Mutational analysis of a minibinder against an Aeromicrobium phosphatase

The target was a dual specificity protein phosphatase family protein from Aeromicrobium sp.

Target sequence: MSEPDYVTAPSTLAAHPHDGGVRLGTCRSPAHSCDAVVSLCRVGTDDYADIAAGDHIEVRLVDSPHPADNPHLGFVLADAAAVIKELRDEGKTVFVHCVAAQQRTPSVALAYSRLLGVPADTAKADLRLALPDLRGHGPLWSAAAEVRSAS

Starting minibinder: SEELRRRFLAQARVVAKVVERRLEGDDREEALRLLEEVVNSPGLLAERRMRKLRKLVFKPGYDEEAERILDEFSELMYEVLEDFLEERAEEEAQ

Modelled complex:
């Protein structure tokens, strides 16, 4: 299954159901109001140039059904969730995006819900409502559901 | 490995001397805090703190020796992370 290209991506923008200071979207979403950005796909050199040093986090995730395409996936998802929490604890609003918000963005959002202690089935259901293009299957989604809560 | 961790910590002390030489006041205090956090943080948190640390160190201007020292520190940081991930993967396979 091919990834939608950057030109045809939707402009979806949704509040994270378990933390409204986190916004979820695509490479075409209007995210200029957020203090921090977590990019889960390639971005251009000038994209988000107005974001303070250390507040634009780049996490390379591959939208693939093959677990080998994302080595250490559980660690990467937990790591992404942890940096979102740190930014939020600092009082910053956070925009999380990939190309089309079908796999990578929803999976990181799920990992963050799990880090916050939201039960997996609840987090999945709430995210399906928040992200209409969500494709909740495959290794990213499964691994994100297994992220352990912060305690 | 223990040797890799020792090299990382040794380089962190070299970075601390760069911070003390180049910065003062609040910038110095923040840079030393960030340095300690890099040493104690995994993955993306360490990377975030390293980026902030680098920005502070070069706030007074470019310095070729400081760049070399910070580049080596960053390289060791990634080697420590890679070593940690390899060990974790071996444990999960058991």
């Amino acid at each position: 299954m091919s990834e939608p290209d950057y030109v045809t991506a939707p402009s979806t923008l949704a509040a994270h159901p378990h933390d409204g200071g986190v916004r979820l979207g695509t490479c075409r979403s209007p995210a200029h109001s957020c203090d921090a950005v977590v990019s889960l796909c390639r971005v251009g050199t000038d994209d988000y140039a107005d974001i303070a040093a250390g507040d634009h986090i780049e996490v390379r995730l591959v939208d693939s059904p093959h677990p080998a395409d994302n080595p250490h996936l559980g660690f990467v998802l937990a790591d992404a969730a942890a940096v979102i929490k740190e930014l939020r604890d600092e009082g910053k609003t956070v925009f999380v995006h990939c190309v089309a918000a079908q796999q990578r963005t929803p999976s990181v959002a799920l990992a963050y819900s799990r880090l916050l202690g939201v039960p997996a089935d609840t987090a999945k259901a709430d995210l399906r409502l928040a992200l209409p293009d969500l494709r909740g299957h495959g290794p990213l989604w499964s691994a994100a559901a297994e992220v352990r809560s912060a305690s | 490995s223990e040797e890799l961790r020792r090299r990382f910590l040794a380089q962190a002390r070299v970075v601390a001397k760069v911070v003390e030489r180049r910065l003062e006041g609040d910038d110095r205090e923040e840079a030393l805090r960030l340095l300690e956090e890099v040493v104690n943080s995994p993955g993306l948190l360490a990377e975030r703190r390293m980026r902030k640390l680098r920005k502070l160190v070069f706030k007074p201007g470019y310095d070729e020796e400081a760049e070399r020292i910070l580049d080596e520190f960053s390289e060791l940081m990634y080697e420590v992370l890679e070593d940690f991930l390899e060990e974790r993967a071996e444990e999960e396979a058991q």

All structures and binding effects described here were computed, not measured, and should be read as predictions.

The first variant changed the binder's L to V at position 81, in helix 4, where the leucine rested against target F75. This was predicted to be harmful. Valine, probably too short, made no stable contact, and binder L44 also lost target V83.

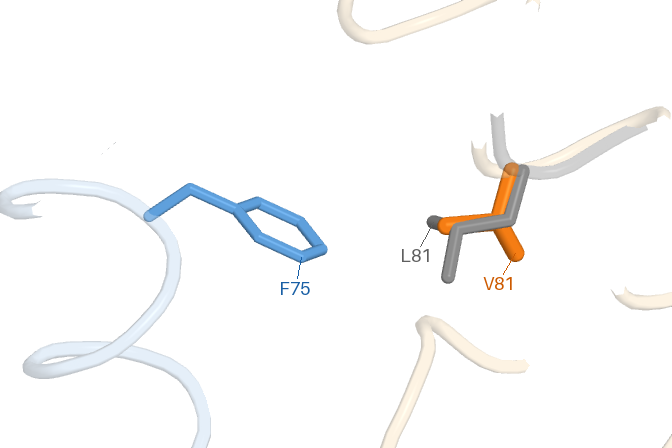
L to V at position 81 beside target F75, with the old side chain gray, the new one orange and the target blue. Dashes in these pictures mark polar contacts in a single prediction; the text goes by what most predictions agree on, which may be fewer bonds.

The next variant combined R to E at 48, R to L at 51 and R to E at 88. In helix 3, R48 had formed salt bridges with target D55, E86 and E90 and a hydrogen bond to the G54 backbone; R51 touched target G54, and R88 grazed target F75. The set was predicted to be severely harmful. No reliable pose emerged, plausibly because glutamate would face an acidic patch.

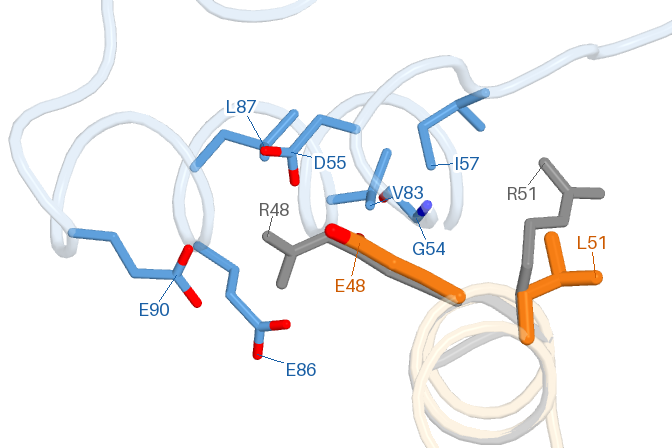
R to E at 48 and R to L at 51, overlaid on the earlier pose near target G54, D55, E86 and E90.

G to N at 43, L to R at 44, L to M at 45 and R to K at 49 came together. Binder L44 had lain against target I57, D79, A80 and V83, and L45 against target A82, V83 and E86, while R49 paired with that glutamate. This too was predicted to be very harmful. The binder could not be placed with confidence, perhaps because arginine at 44 brought charge to a largely nonpolar site.

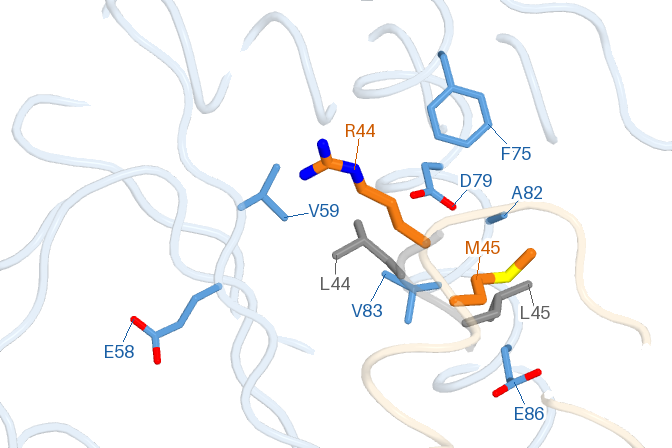
L to R at 44 and L to M at 45, overlaid on the earlier pose near target D79, A82 and V83.

D to E at position 63 altered a loop residue with no lasting target contact. It was predicted to be strongly harmful. Glutamate made no contact either, although binder L44 lost target A80 and binder R48 lost target I57. The contacts did not explain so large an effect.

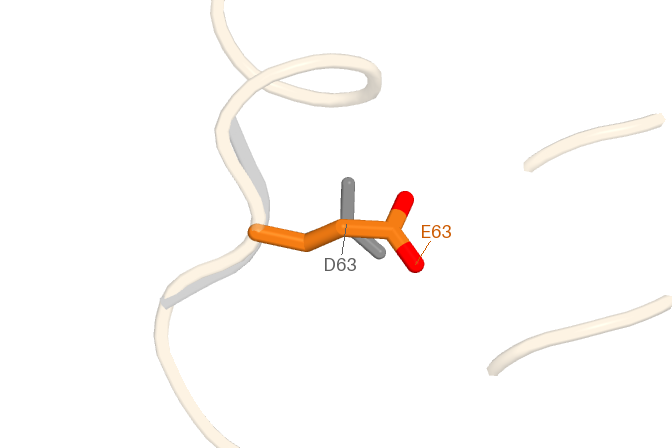
D to E at 63, with the old binder overlaid on the new pose and no target residue nearby.

P to R at position 42 replaced a loop proline that leaned on target F75. The mutation was predicted to be helpful, and this variant replaced the starting design as the current lead. Arginine only brushed target F75 and D79; attraction to the aspartate may have contributed, but no salt bridge appeared.

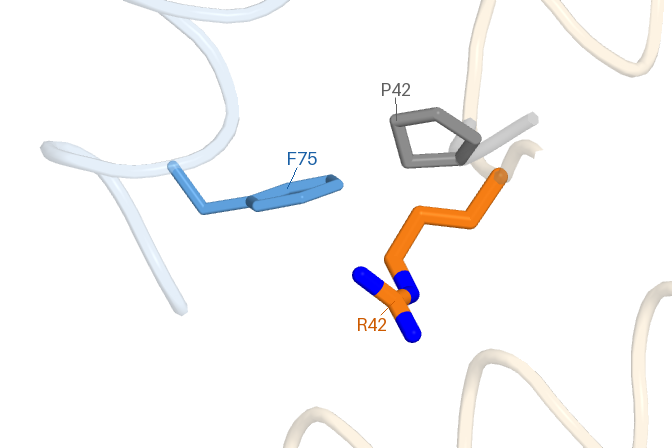
P to R at 42 beside target F75.

On that background, R to V at 42, R to K at 48, F to Y at 84 and L to F at 85 changed the new arginine, the salt-bridging arginine and two helix 4 residues lying on target F75. The combination was predicted to be severely harmful and gave no dependable pose. Lysine may have been unable to span the acidic patch as arginine's broad guanidinium group did.

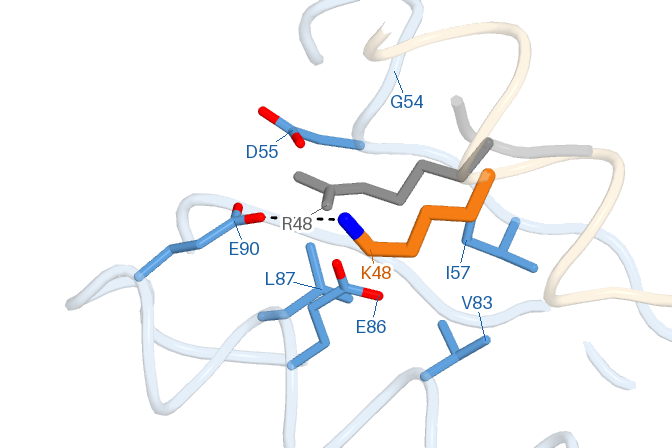
R to K at 48 near target D55, E86 and E90.

Another variant carried L to M at 45, R to A at 48, R to S at 49 and F to P at 84. The first three residues had all contacted target E86, and the fourth target F75. It was predicted to be highly harmful. No convincing complex formed, consistent with lost charge pairing and a proline disrupting helix 4.

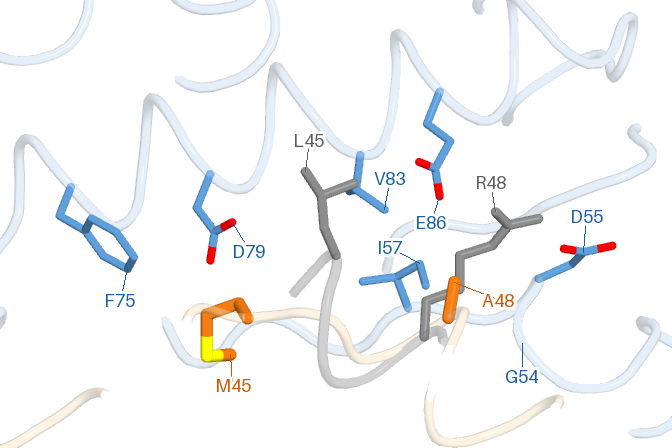
R to A at 48 and L to M at 45, overlaid on the earlier pose near target D55, V83 and E86.

L to V at 4, I to S at 69 and A to E at 89 involved residues without persistent target contacts. They were predicted to be harmless but brought no gain and were not kept. Binder E89 reached target H72, while binder R51 lost its packing on target G54.

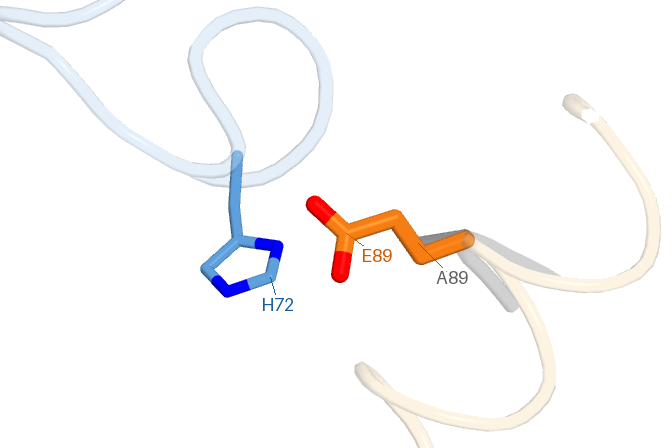
A to E at 89 beside target H72.

L to A at 45, R to Y at 48 and L to I at 85 replaced side chains facing target V83, the acidic patch, and target H72 and F75, respectively. The result was predicted to be very harmful, and the pose became uncertain. Tyrosine could not supply salt bridges, and alanine probably left a packing gap.

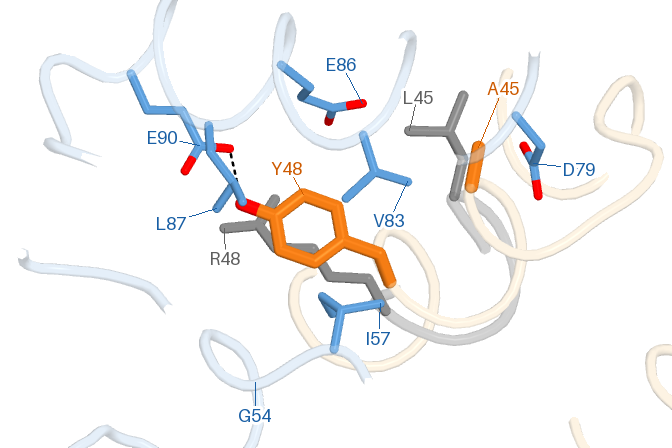
R to Y at 48 and L to A at 45 near target V83, E86 and E90.

A to E at position 89, where alanine made no regular contact, was then tested alone. Predicted to be harmless, it left the current lead unchanged. Glutamate hydrogen-bonded to target H72, but binder R51 again slipped off target G54, possibly offsetting the benefit.

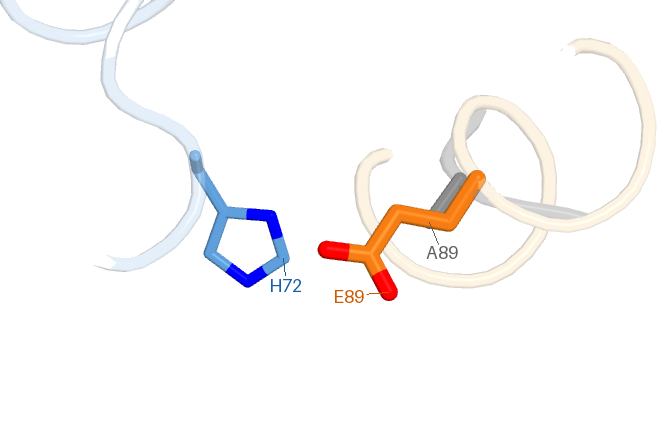
A to E at 89 with target H72.

L to F at 45, R to Y at 49 and R to K at 88 altered the leucine on target A82 and V83, a salt bridge to target E86 and a contact with target F75. These were predicted to be harmless, with no real change, and were not adopted. Phenylalanine kept the leucine's partners and tyrosine hydrogen-bonded to target E86, although binder K88 lost contact. The salt bridge from position 49 therefore seemed replaceable.

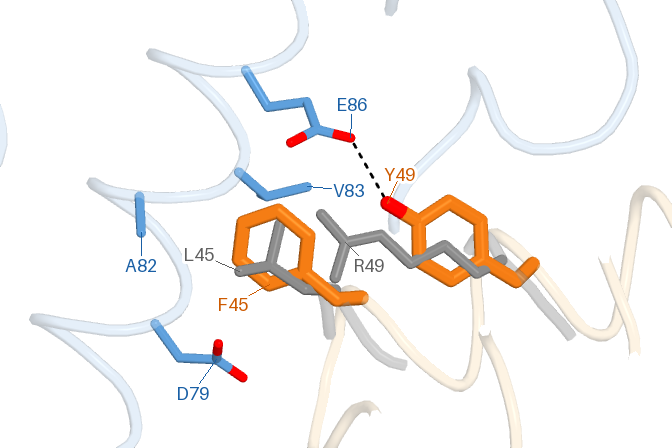
L to F at 45 and R to Y at 49 near target A82, V83 and E86.

Next came R to A at 42, L to M at 44, R to Q at 51 and L to K at 81. The old residues had met, in order, the edge of target F75 and D79, the patch around I57 and V83, G54 and the H56 backbone, and F75. Together the mutations were predicted to be severely harmful. Methionine lost target I57, glutamine bonded to target G54 instead of H56, and lysine left target F75. Poorer nonpolar packing was a likely contributor.

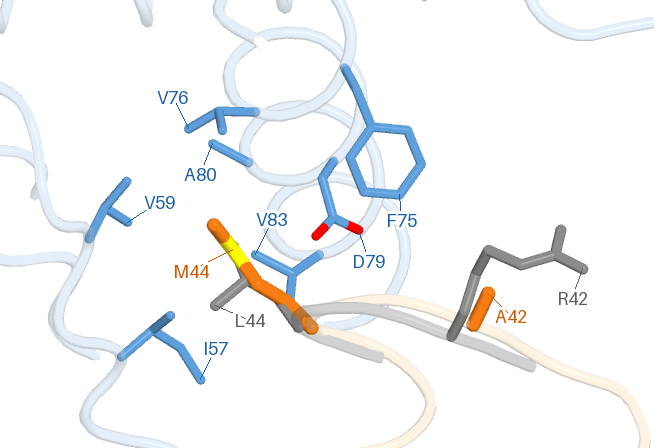
L to M at 44 and R to A at 42 near target I57, F75, D79 and V83.

Among L to E at 9, K to E at 17, K to E at 55 and P to G at 60, only position 55 had held a contact, with target A53. This set was predicted to be helpful and was carried into the current lead. Binder E55 merely skimmed target A53, so the contacts offered no clear explanation, and no single mutation could be credited.

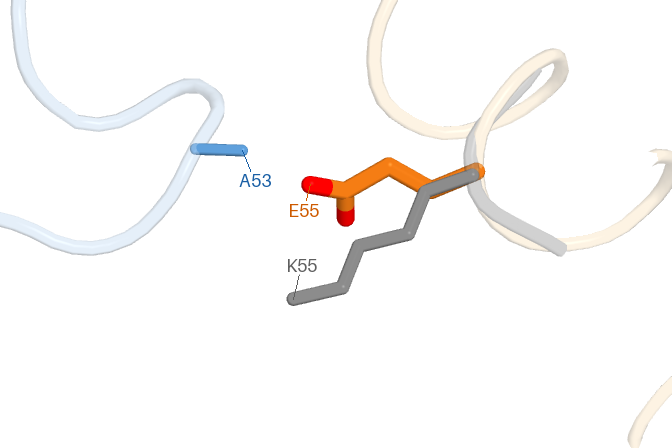
K to E at 55 beside target A53.

R to H at 48, L to I at 81 and F to V at 84 changed the arginine at the acidic patch and two partners of target F75. They were predicted to be strongly harmful. In an altered pose, histidine touched target G54 and I57 without salt bridges, and neither helix 4 replacement held a contact, suggesting that both regions had been compromised.

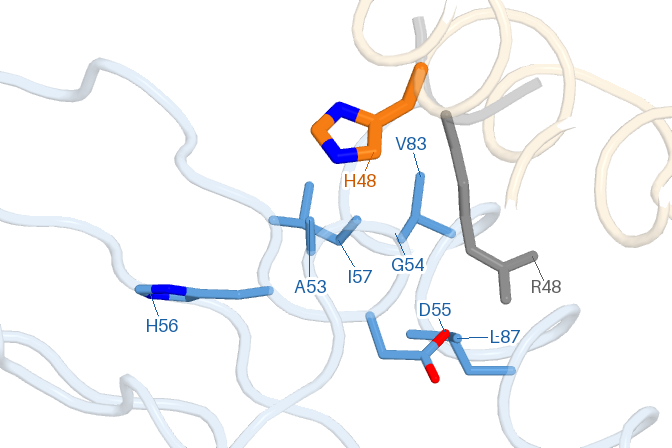
R to H at 48 near target G54, D55 and I57.

S to T at 41, F to Y at 84 and E to R at 91 followed; only the phenylalanine had engaged the target, at F75. The variant was predicted to be helpful and became the current lead. Tyrosine preserved the aromatic packing, and the other two gained no contacts, leaving the source of the benefit unclear. Its tolerance here suggested that the earlier variant containing Y84 had suffered from its other mutations.

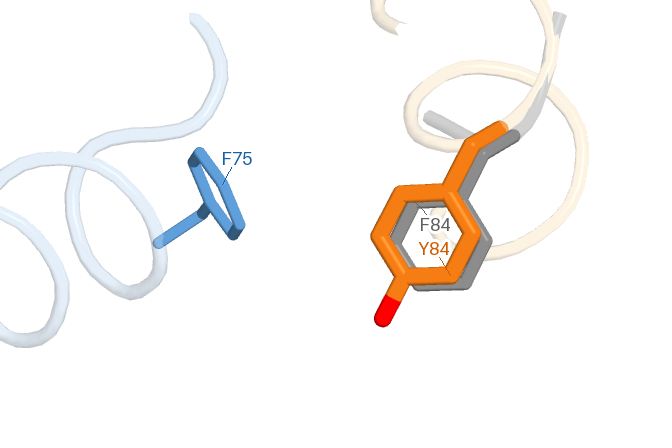
F to Y at 84 beside target F75.

L to I at 44, L to I at 45 and K to R at 52 replaced the leucines around target V83 and a lysine touching target G54. This was predicted to be harmful. Binder I44 lost target I57, I45 lost target A82, and R52 disengaged. Isoleucine, branching closer to the backbone, probably fitted these surfaces less well.

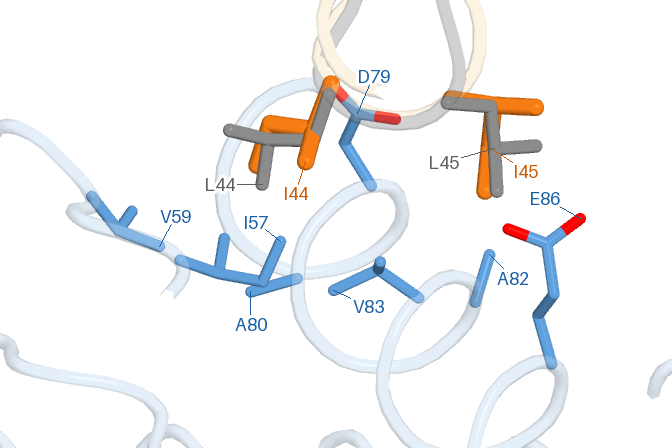
L to I at 44 and 45 near target I57, A82 and V83.

L to N at position 45 changed only the leucine covering target A82, V83 and E86. It was predicted to be harmful. Asparagine lost target A82, as isoleucine had and phenylalanine had not, suggesting a need for nonpolar reach.

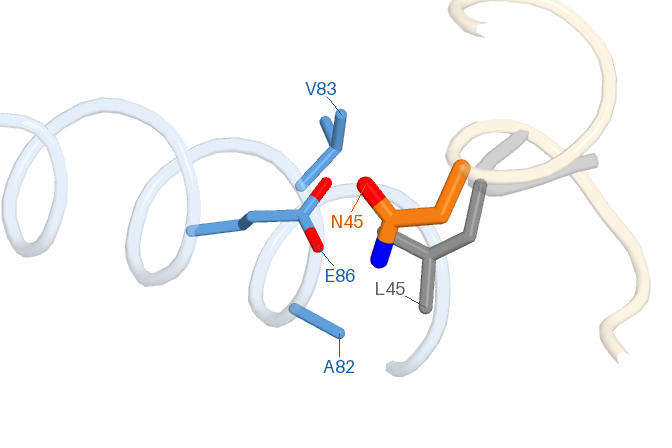
L to N at 45 near target A82, V83 and E86.

The best design overall, predicted to be far better than the start, thus combined L to E at 9, K to E at 17, S to T at 41, P to R at 42, K to E at 55, P to G at 60, F to Y at 84 and E to R at 91.

Final sequence: SEELRRRFEAQARVVAEVVERRLEGDDREEALRLLEEVVNTRGLLAERRMRKLRELVFKGGYDEEAERILDEFSELMYEVLEDYLEERAEREAQ

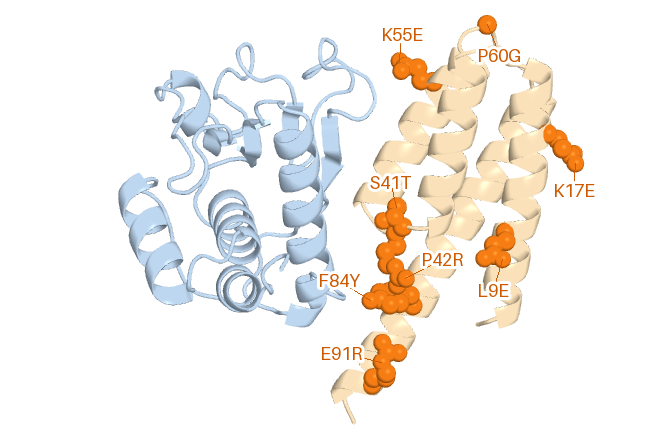
The final complex, with the target pale blue, the binder pale orange and side chains differing from the start as orange spheres.

The predictions favored a binder with arginine at 48 facing target D55, E86 and E90; every variant replacing it fared far worse, although none changed it alone. They favored leucine at 44, spanning target I57, V59, A80 and V83 with a backbone hydrogen bond to D79, and a large nonpolar residue at 45, leucine or phenylalanine, reaching target A82. Around target F75 they preferred binder R42, L81, L85 and an aromatic ring at 84, while position 49 accepted either arginine or tyrosine as a partner for target E86. They argued against polar or beta-branched residues at 44, 45 and 81, and against assuming that a conservative mutation away from the interface, such as D to E at 63, would be safe.